Designing a minibinder against a nucleotidyltransferase domain-containing protein from Bacillota

Target sequence: MDLNQLIVQYRLRLVLIFGSYGTERFTSDSDLDIAYESEGTLSALEEPQLFFDRIFYFKKDRIDRVNLKKAGPLLAYEIACHARVLYQTDPESFLDFQLKASARYADTQFLREARKQWLNEQLER

Starting binder sequence: SKKANEERARQVKERVFKKFRKAMKFWRRREREGKISKKALDKLEKLVKKVTKELDKIEDHEKLAKKLEKLGAKVFQTLPEILAEADAN

A model of the two together, with the target as the first chain:
């Protein structure tokens, strides 16, 4: 089974590679980090079958996979900043994800600013 | 055909530029709410304007698709730096 068959069968719109793969820190012991998004919701029976092991010659337990619809804002933002596109349905699908992830990340920034203001107030006391 | 290729590229650009306008409207609102600095907003506007000019020049769909892939890495590596500068001030 190849990537195109997985894309059609599971209605994938975006498949990304992130983490150490393709960097100087990638070793033979490193996992392959893959993120994905489907058009709809994958069932509990479908999602376990969405492994990319046959495409990258990795065993299933050596591939870390992230469902982008379930990723928290910090992880989604990290992926948006560093991932590479393996597949996208439209040429702008990854950009669309990146814009949304950036907006979510900005919403967490108020917590960082509140902590900074609190620290400044403690130092002024 | 060449004409069909250029039409596909134009449609992609229309969708992308609409997304940029929506994103900038969101960021301007956040600046007014005090959640990002005016300095950060100004840098982000310059970045989006530059990128818009680069994309608008491309009439070939395949070249546009490749540029959009590379654009993400360039733009979103810069955004954390912009936001960190806001935190430093």
């Amino acid at each position: 089974m190849d990537l195109n068959q997985l894309i059609v069968q599971y209605r994938l719109r975006l498949v990304l590679i992130f983490g150490s793969y393709g960097t100087e820190r990638f070793t033979s012991d490193s996992d392959l980090d893959i993120a994905y998004e489907s058009e709809g919701t994958l069932s509990a029976l479908e999602e376990p079958q969405l492994f990319f092991d046959r495409i990258f010659y990795f065993k299933k337990d050596r591939i870390d996979r992230v469902n982008l619809k379930k990723a928290g804002p910090l992880l989604a933002y990290e992926i948006a900043c560093h991932a590479r596109v393996l597949y996208q349905t439209d040429p702008e699908s990854f950009l669309d994800f990146q814009l949304k992830a950036s907006a979510r990340y900005a919403d967490t920034q108020f917590l960082r600013e509140a902590r900074k203001q609190w620290l400044n107030e403690q130092l002024e006391r | 055909s060449k004409k069909a290729n250029e039409e596909r590229a134009r449609q992609v650009k229309e969708r992308v530029f609409k997304k940029f306008r929506k994103a900038m409207k969101f960021w301007r609102r956040r600046e007014r709410e005090g959640k990002i600095s005016k300095k950060a907003l100004d840098k982000l506007e310059k970045l989006v304007k530059k990128v818009t000019k680069e994309l608008d020049k491309i009439e070939d769909h395949e070249k546009l698709a490749k540029k959009l892939e590379k654009l993400g890495a360039k733009v979103f590596q810069t955004l954390p730096e912009i936001l960190a500068e806001a935190d430093a001030n």

All structures and binding effects described here are computed predictions, and none has been measured.

1. Binder Glu69 to Asp is predicted to be tolerated. This helix 3 glutamate only grazes target Val85 and Gln88, and the shorter aspartate grazes Val85 alone. With so little contact, the length of the acid seems unimportant. The starting design remains the current lead.

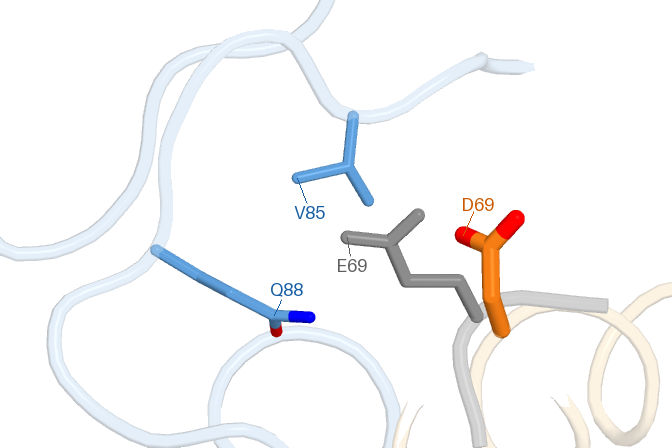
Glu69 to Asp beside target Val85 and Gln88, with the old side chain gray, the new one orange and target residues blue. Here and below, any dashes link polar atoms that lie close in one sampled model; the discussion ignores those that don't recur across predictions.

2. Leu83 to Phe, further along binder helix 3, makes no appreciable predicted difference. Leucine rests against target Tyr105, whereas the ring rests against Ala106. One nonpolar contact appears to stand in for another, and the substitution is not kept.

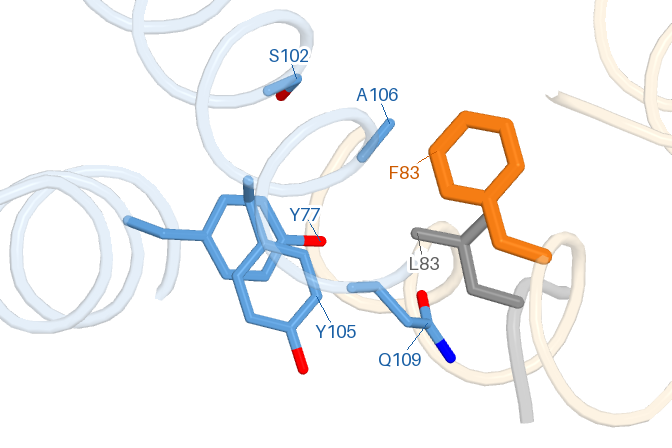
Leu83 to Phe with target Tyr77, Ser102, Tyr105, Ala106 and Gln109.

3. Changing binder Leu68 to Met, also in helix 3, gives a predicted loss. Both side chains lie against target Pro91 and Glu92. Elsewhere the binder loses packing with target Cys81 and Ser102, but that also happens harmlessly in step 1, so the contacts do not explain the result. Methionine's greater flexibility may be a cost, and leucine stays.

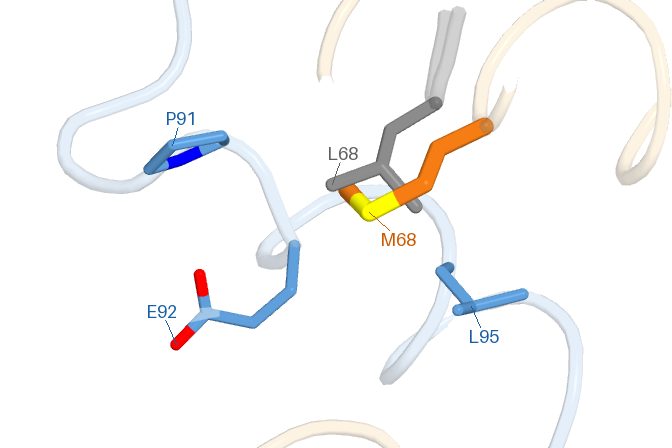
Leu68 to Met against target Pro91, Glu92 and Leu95.

4. Binder Leu83 to Tyr is predicted to be neutral. Tyrosine keeps leucine's contact with target Tyr105, adds Tyr77 and Ala106, and hydrogen-bonds to the backbone of Ser102. A richer set of contacts need not mean a better design, and the current lead is unchanged.

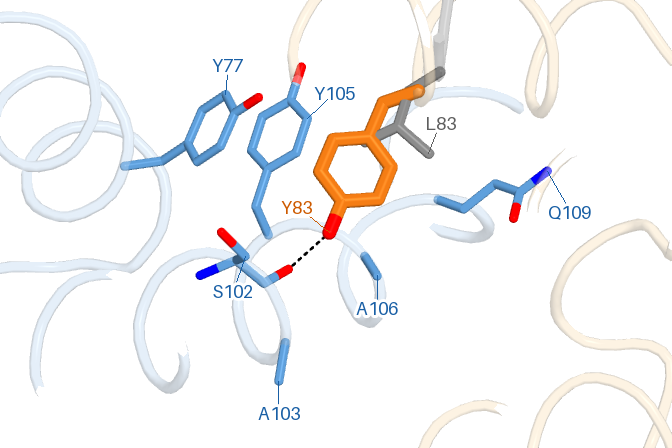
Leu83 to Tyr among target Tyr77, Ser102, Ala103, Tyr105, Ala106 and Gln109.

5. Lys19 to Tyr, in binder helix 1, is predicted to be severely damaging. Lysine lies against target Asp96 and forms a salt bridge with it, while the tyrosine variant cannot be placed reliably on the target. Trading a flexible positive side chain for a bulky neutral ring probably removes an important anchor, so lysine is retained.

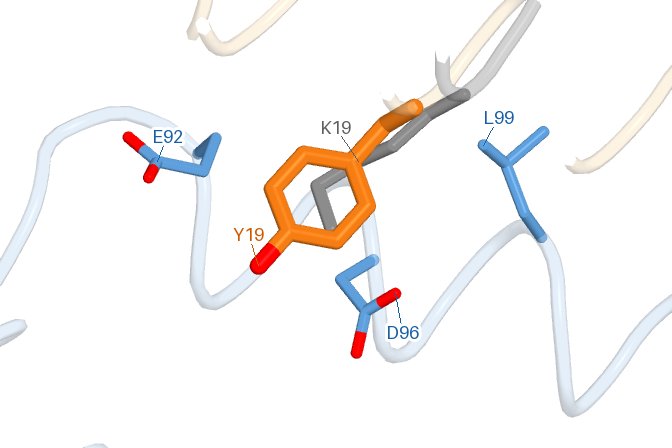
Lys19 to Tyr near target Glu92, Asp96 and Leu99.

6. Gln77 to Met, in binder helix 3, is predicted to be advantageous. Glutamine only brushes target Cys81. Methionine settles against target Tyr77, Ala80, Cys81, Gln98 and Ser102, with a backbone hydrogen bond to Tyr77, and binder Arg15 gains a salt bridge to target Asp90. A nonpolar chain plausibly suits this partly hydrophobic patch better than an amide, which is costly to strip of water. This design becomes the current lead.

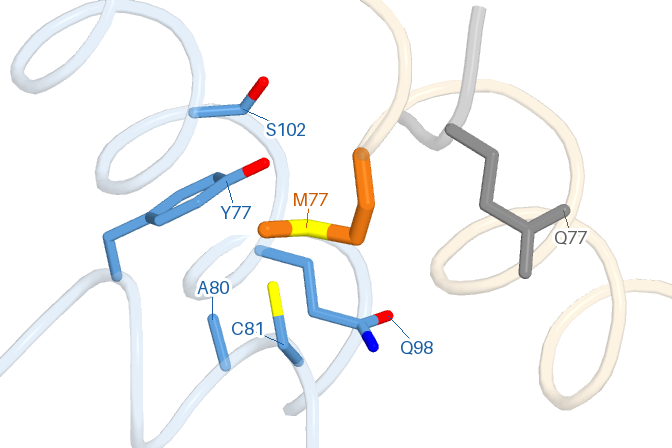
Gln77 to Met with target Tyr77, Ala80, Cys81, Gln98 and Ser102, the old binder laid onto the new pose.

7. With Met77 in place, binder Leu71 to Ile has no clear predicted effect. Either isomer makes only glancing contact from helix 3 to target Leu95, so moving the branch point changes little at the interface. The current lead keeps leucine.

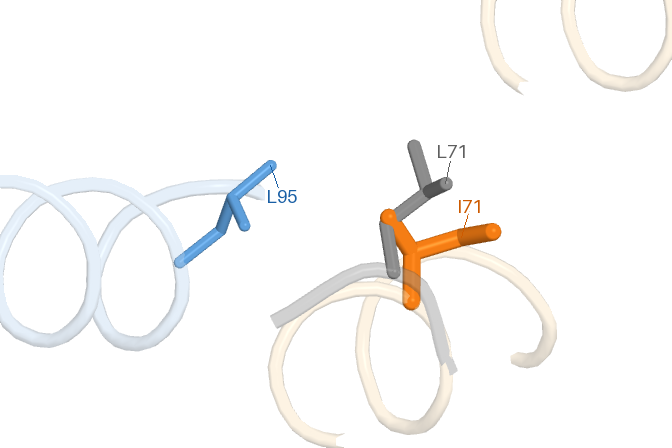
Leu71 to Ile near target Leu95.

8. Ala73 to Ser, in binder helix 3, is predicted to be tolerated. Alanine hardly reaches target Gln98, while serine hydrogen-bonds to it. The new bond may simply replace bonds that both groups would make to water, and serine is not carried forward.

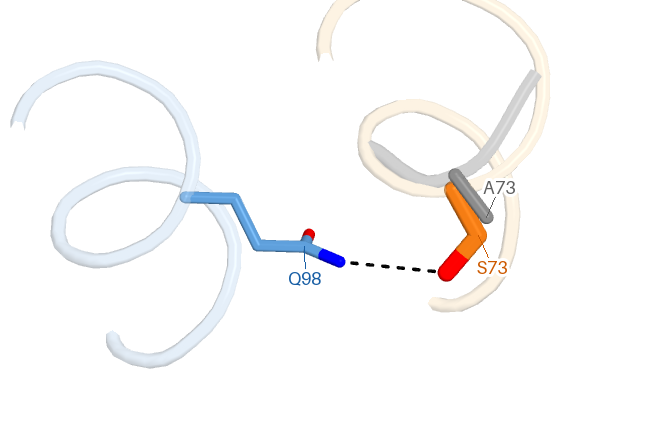
Ala73 to Ser beside target Gln98.

9. Binder Leu71 to Val leaves predicted binding about the same. The smaller side chain still skims target Leu95. Together with step 7, this suggests that the target is indifferent to the exact aliphatic shape here. Leucine stays.

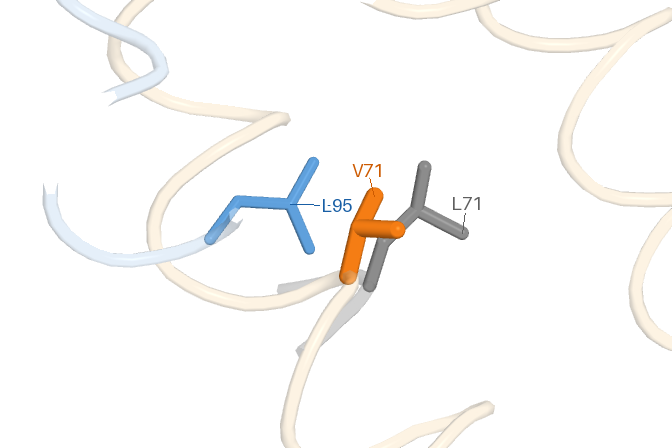
Leu71 to Val near target Leu95.

10. Replacing Phe20 with Met in binder helix 1 is predicted to be neutral. In the current lead the ring lies against target Leu99, whereas methionine finds no lasting partner on the target. That contact seems dispensable, although nothing is gained by removing it, and phenylalanine remains.

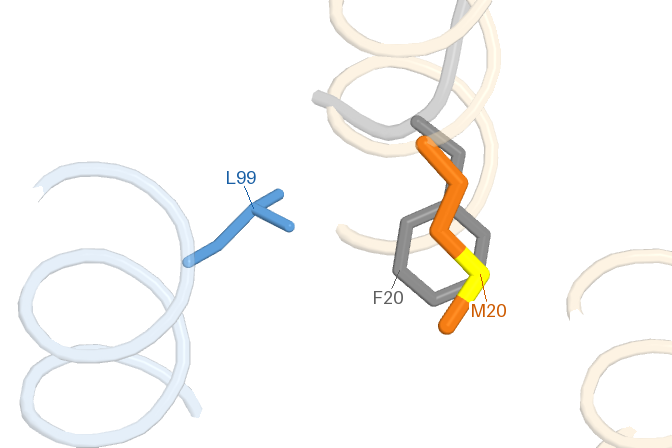
Phe20 to Met near target Leu99.

11. Binder Leu68 to Phe brings neither a predicted gain nor a loss. The ring preserves the packing with target Pro91 and Glu92 and extends it to Leu95. There is apparently room for a larger residue, so size alone is unlikely to explain methionine's result in step 3. The current lead stands.

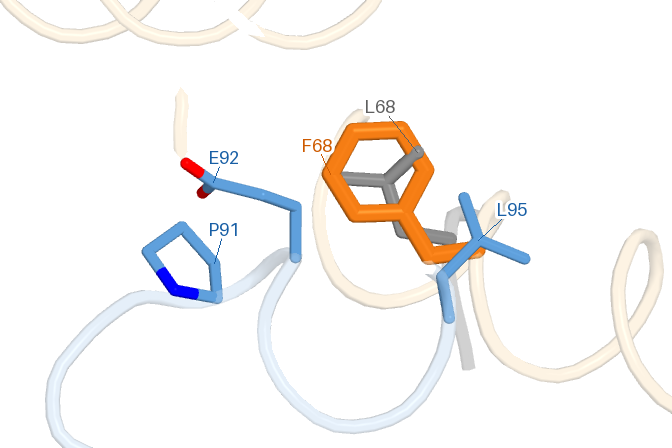
Leu68 to Phe against target Pro91, Glu92 and Leu95.

12. Lys35 to Tyr, in a binder loop, is predicted to be tolerated. Lysine leans on target Phe110, and tyrosine covers both Phe110 and Leu111. Binder Trp27, Ile36 and Leu83 also come into contact with Phe110. The contacts do not explain why this larger hydrophobic cluster earns nothing, and the substitution is left behind.

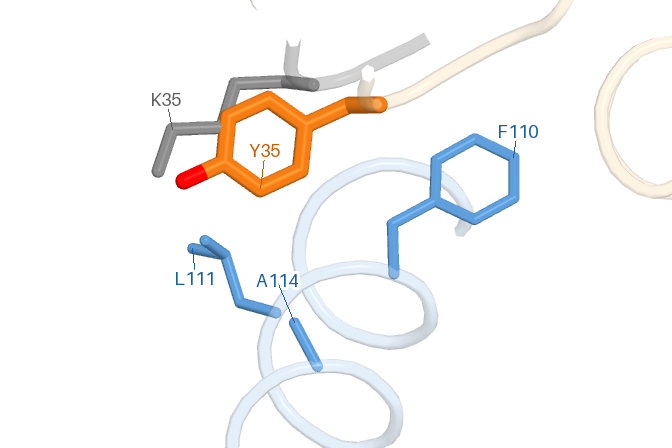
Lys35 to Tyr with target Phe110, Leu111 and Ala114.

13. Binder Lys35 to Asn likewise makes little predicted difference. The short amide touches target Phe110 just as lysine does. Since charged, aromatic and small polar residues all fare alike, this loop position seems permissive. Lysine remains in the current lead.

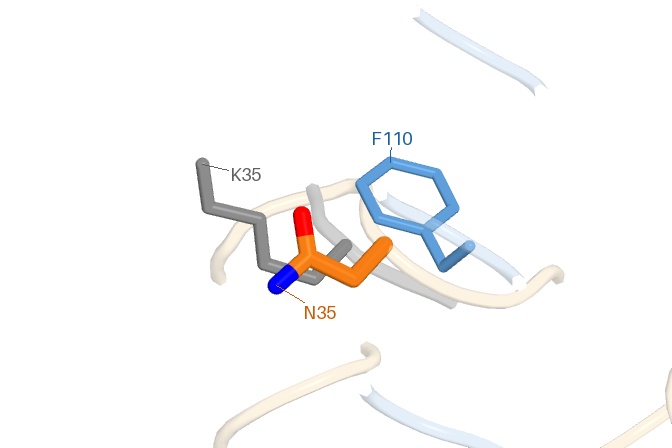
Lys35 to Asn beside target Phe110.

14. For Arg30 to Leu, in binder helix 1, the prediction is essentially unchanged. Arginine's salt bridge to target Asp107 gives way to packing against Ala106 and Asp107. Binder Lys35 takes over the salt bridge, while binder Glu33 comes near the same negative charge. The new packing and the substitute bridge may make up for what is lost, but leucine is not adopted.

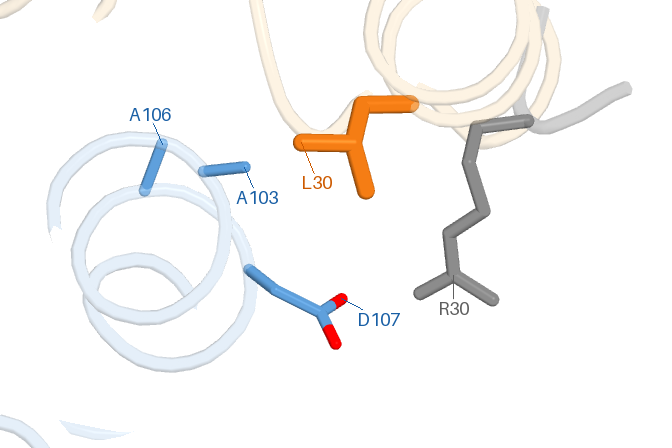
Arg30 to Leu with target Ala103, Ala106 and Asp107.

15. Ala65 to Val, in binder helix 3, is predicted to be tolerated. Alanine's light touch on target Pro91 becomes fuller packing with valine. The extra bulk seems to fit without helping, so the current lead keeps alanine.

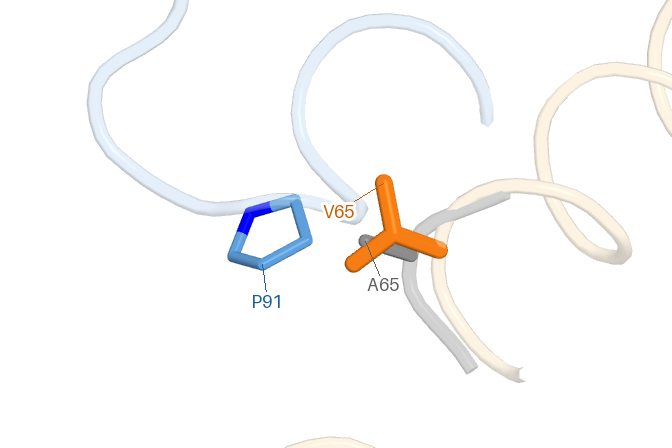
Ala65 to Val against target Pro91.

16. Binder Ala65 to Leu is predicted to be damaging. Like valine, leucine presses against target Pro91, but binder Arg15 now loses its salt bridge to target Asp90, and binder Leu68 loses contact with target Glu92. The longer side chain may wedge this end of the interface apart, and it is discarded.

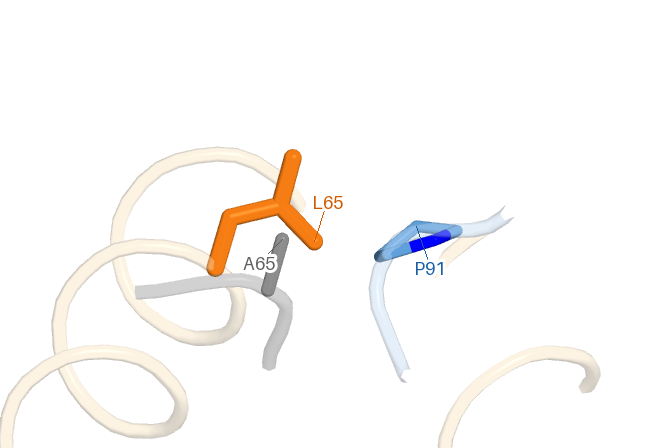
Ala65 to Leu against target Pro91.

17. Binder Leu83 to His yields a predicted gain. In the current lead, leucine only skims target Ala106. Histidine packs against target Tyr77, Tyr105 and Ala106 and hydrogen-bonds to the backbone of Ser102. The pose shifts, bringing binder Phe26 and Arg30 onto target Ala106 and letting Arg30 hydrogen-bond to target Gln109, while some packing with target Leu99, Ala103 and Phe110 is lost. Tyrosine makes the same local contacts in step 4 without benefit, so the gain may depend on histidine's smaller ring, the shifted pose or Met77, which that variant lacks. This design is the new current lead.

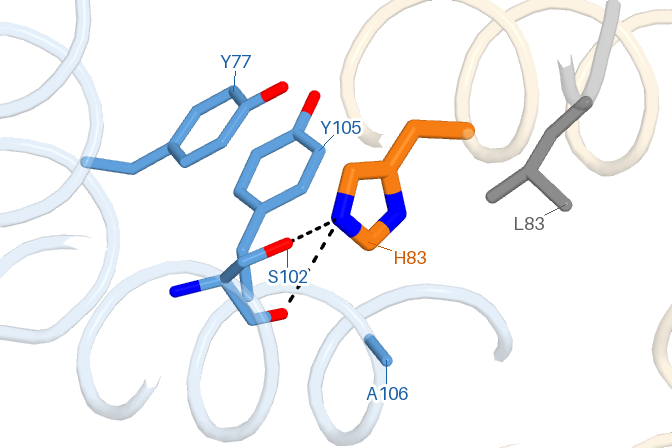
Leu83 to His with target Tyr77, Ser102, Tyr105 and Ala106, the old binder laid onto the new pose.

18. Pro80 to Val, in binder helix 3, is predicted to be neutral. Proline grazes target Tyr77, valine grazes Tyr77 and Cys81, and binder Asp87 gains a hydrogen bond to target Tyr105. Removing a proline often helps a helix, but no advantage appears here, and proline stays.

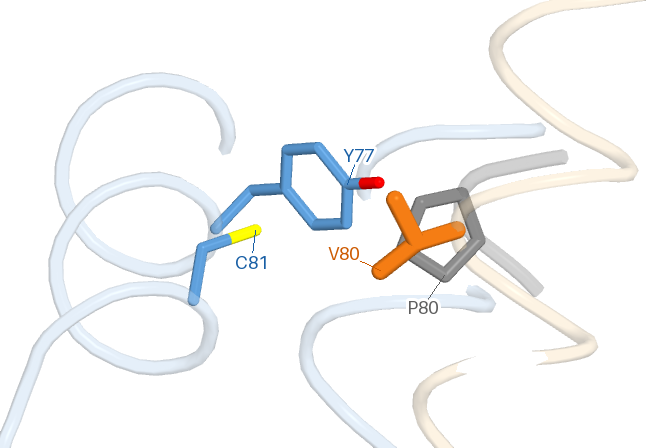
Pro80 to Val near target Tyr77 and Cys81.

The best design overall comes from step 17 and carries Gln77 to Met and Leu83 to His. It shows a large predicted gain over the start, and its interface is modelled with confidence.

Final binder sequence: SKKANEERARQVKERVFKKFRKAMKFWRRREREGKISKKALDKLEKLVKKVTKELDKIEDHEKLAKKLEKLGAKVFMTLPEIHAEADAN

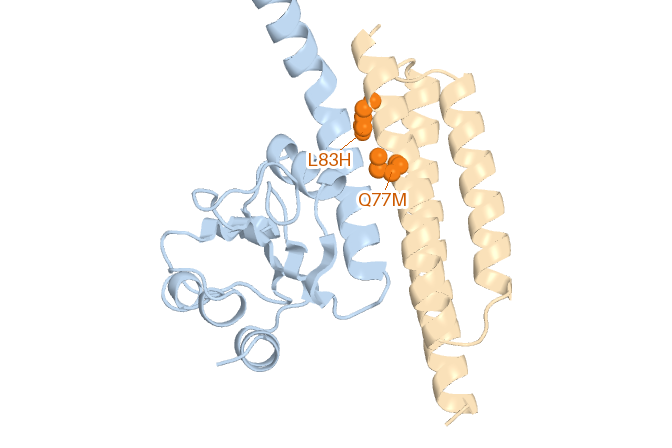
The final complex, with the target pale blue, the binder pale orange and the side chains that differ from the start as orange spheres.

Against this target, the predictions favor positive side chains on binder helix 1 facing the acidic residues: Arg15 for target Asp90 and Glu92, Lys19 for Asp96, and Arg30 for Asp107. Lys19 looks especially important, whereas Arg30 can give way to leucine when another lysine covers its partner. Nonpolar packing supports these charges, with binder Val12, Ala65 and Leu68 around target Pro91, binder Phe26 and Trp27 on target Ala106, and binder Phe76 on target Ala80, Cys81 and Gln98.

The predicted gains come from helix 3. Binder position 83 favors histidine, a compact ring that both packs near target Tyr77 and Tyr105 and bonds to the Ser102 backbone. Binder position 77 favors methionine over glutamine, although Met77 is no longer among the main contacts in the final pose, so its role there is uncertain.

The models argue against tyrosine at binder position 19, methionine at 68 and leucine at 65, where alanine or valine fits. Binder positions 20, 35, 69, 71, 73 and 80 accept the substitutions tried without reward, so an added contact alone is a poor reason to expect stronger binding.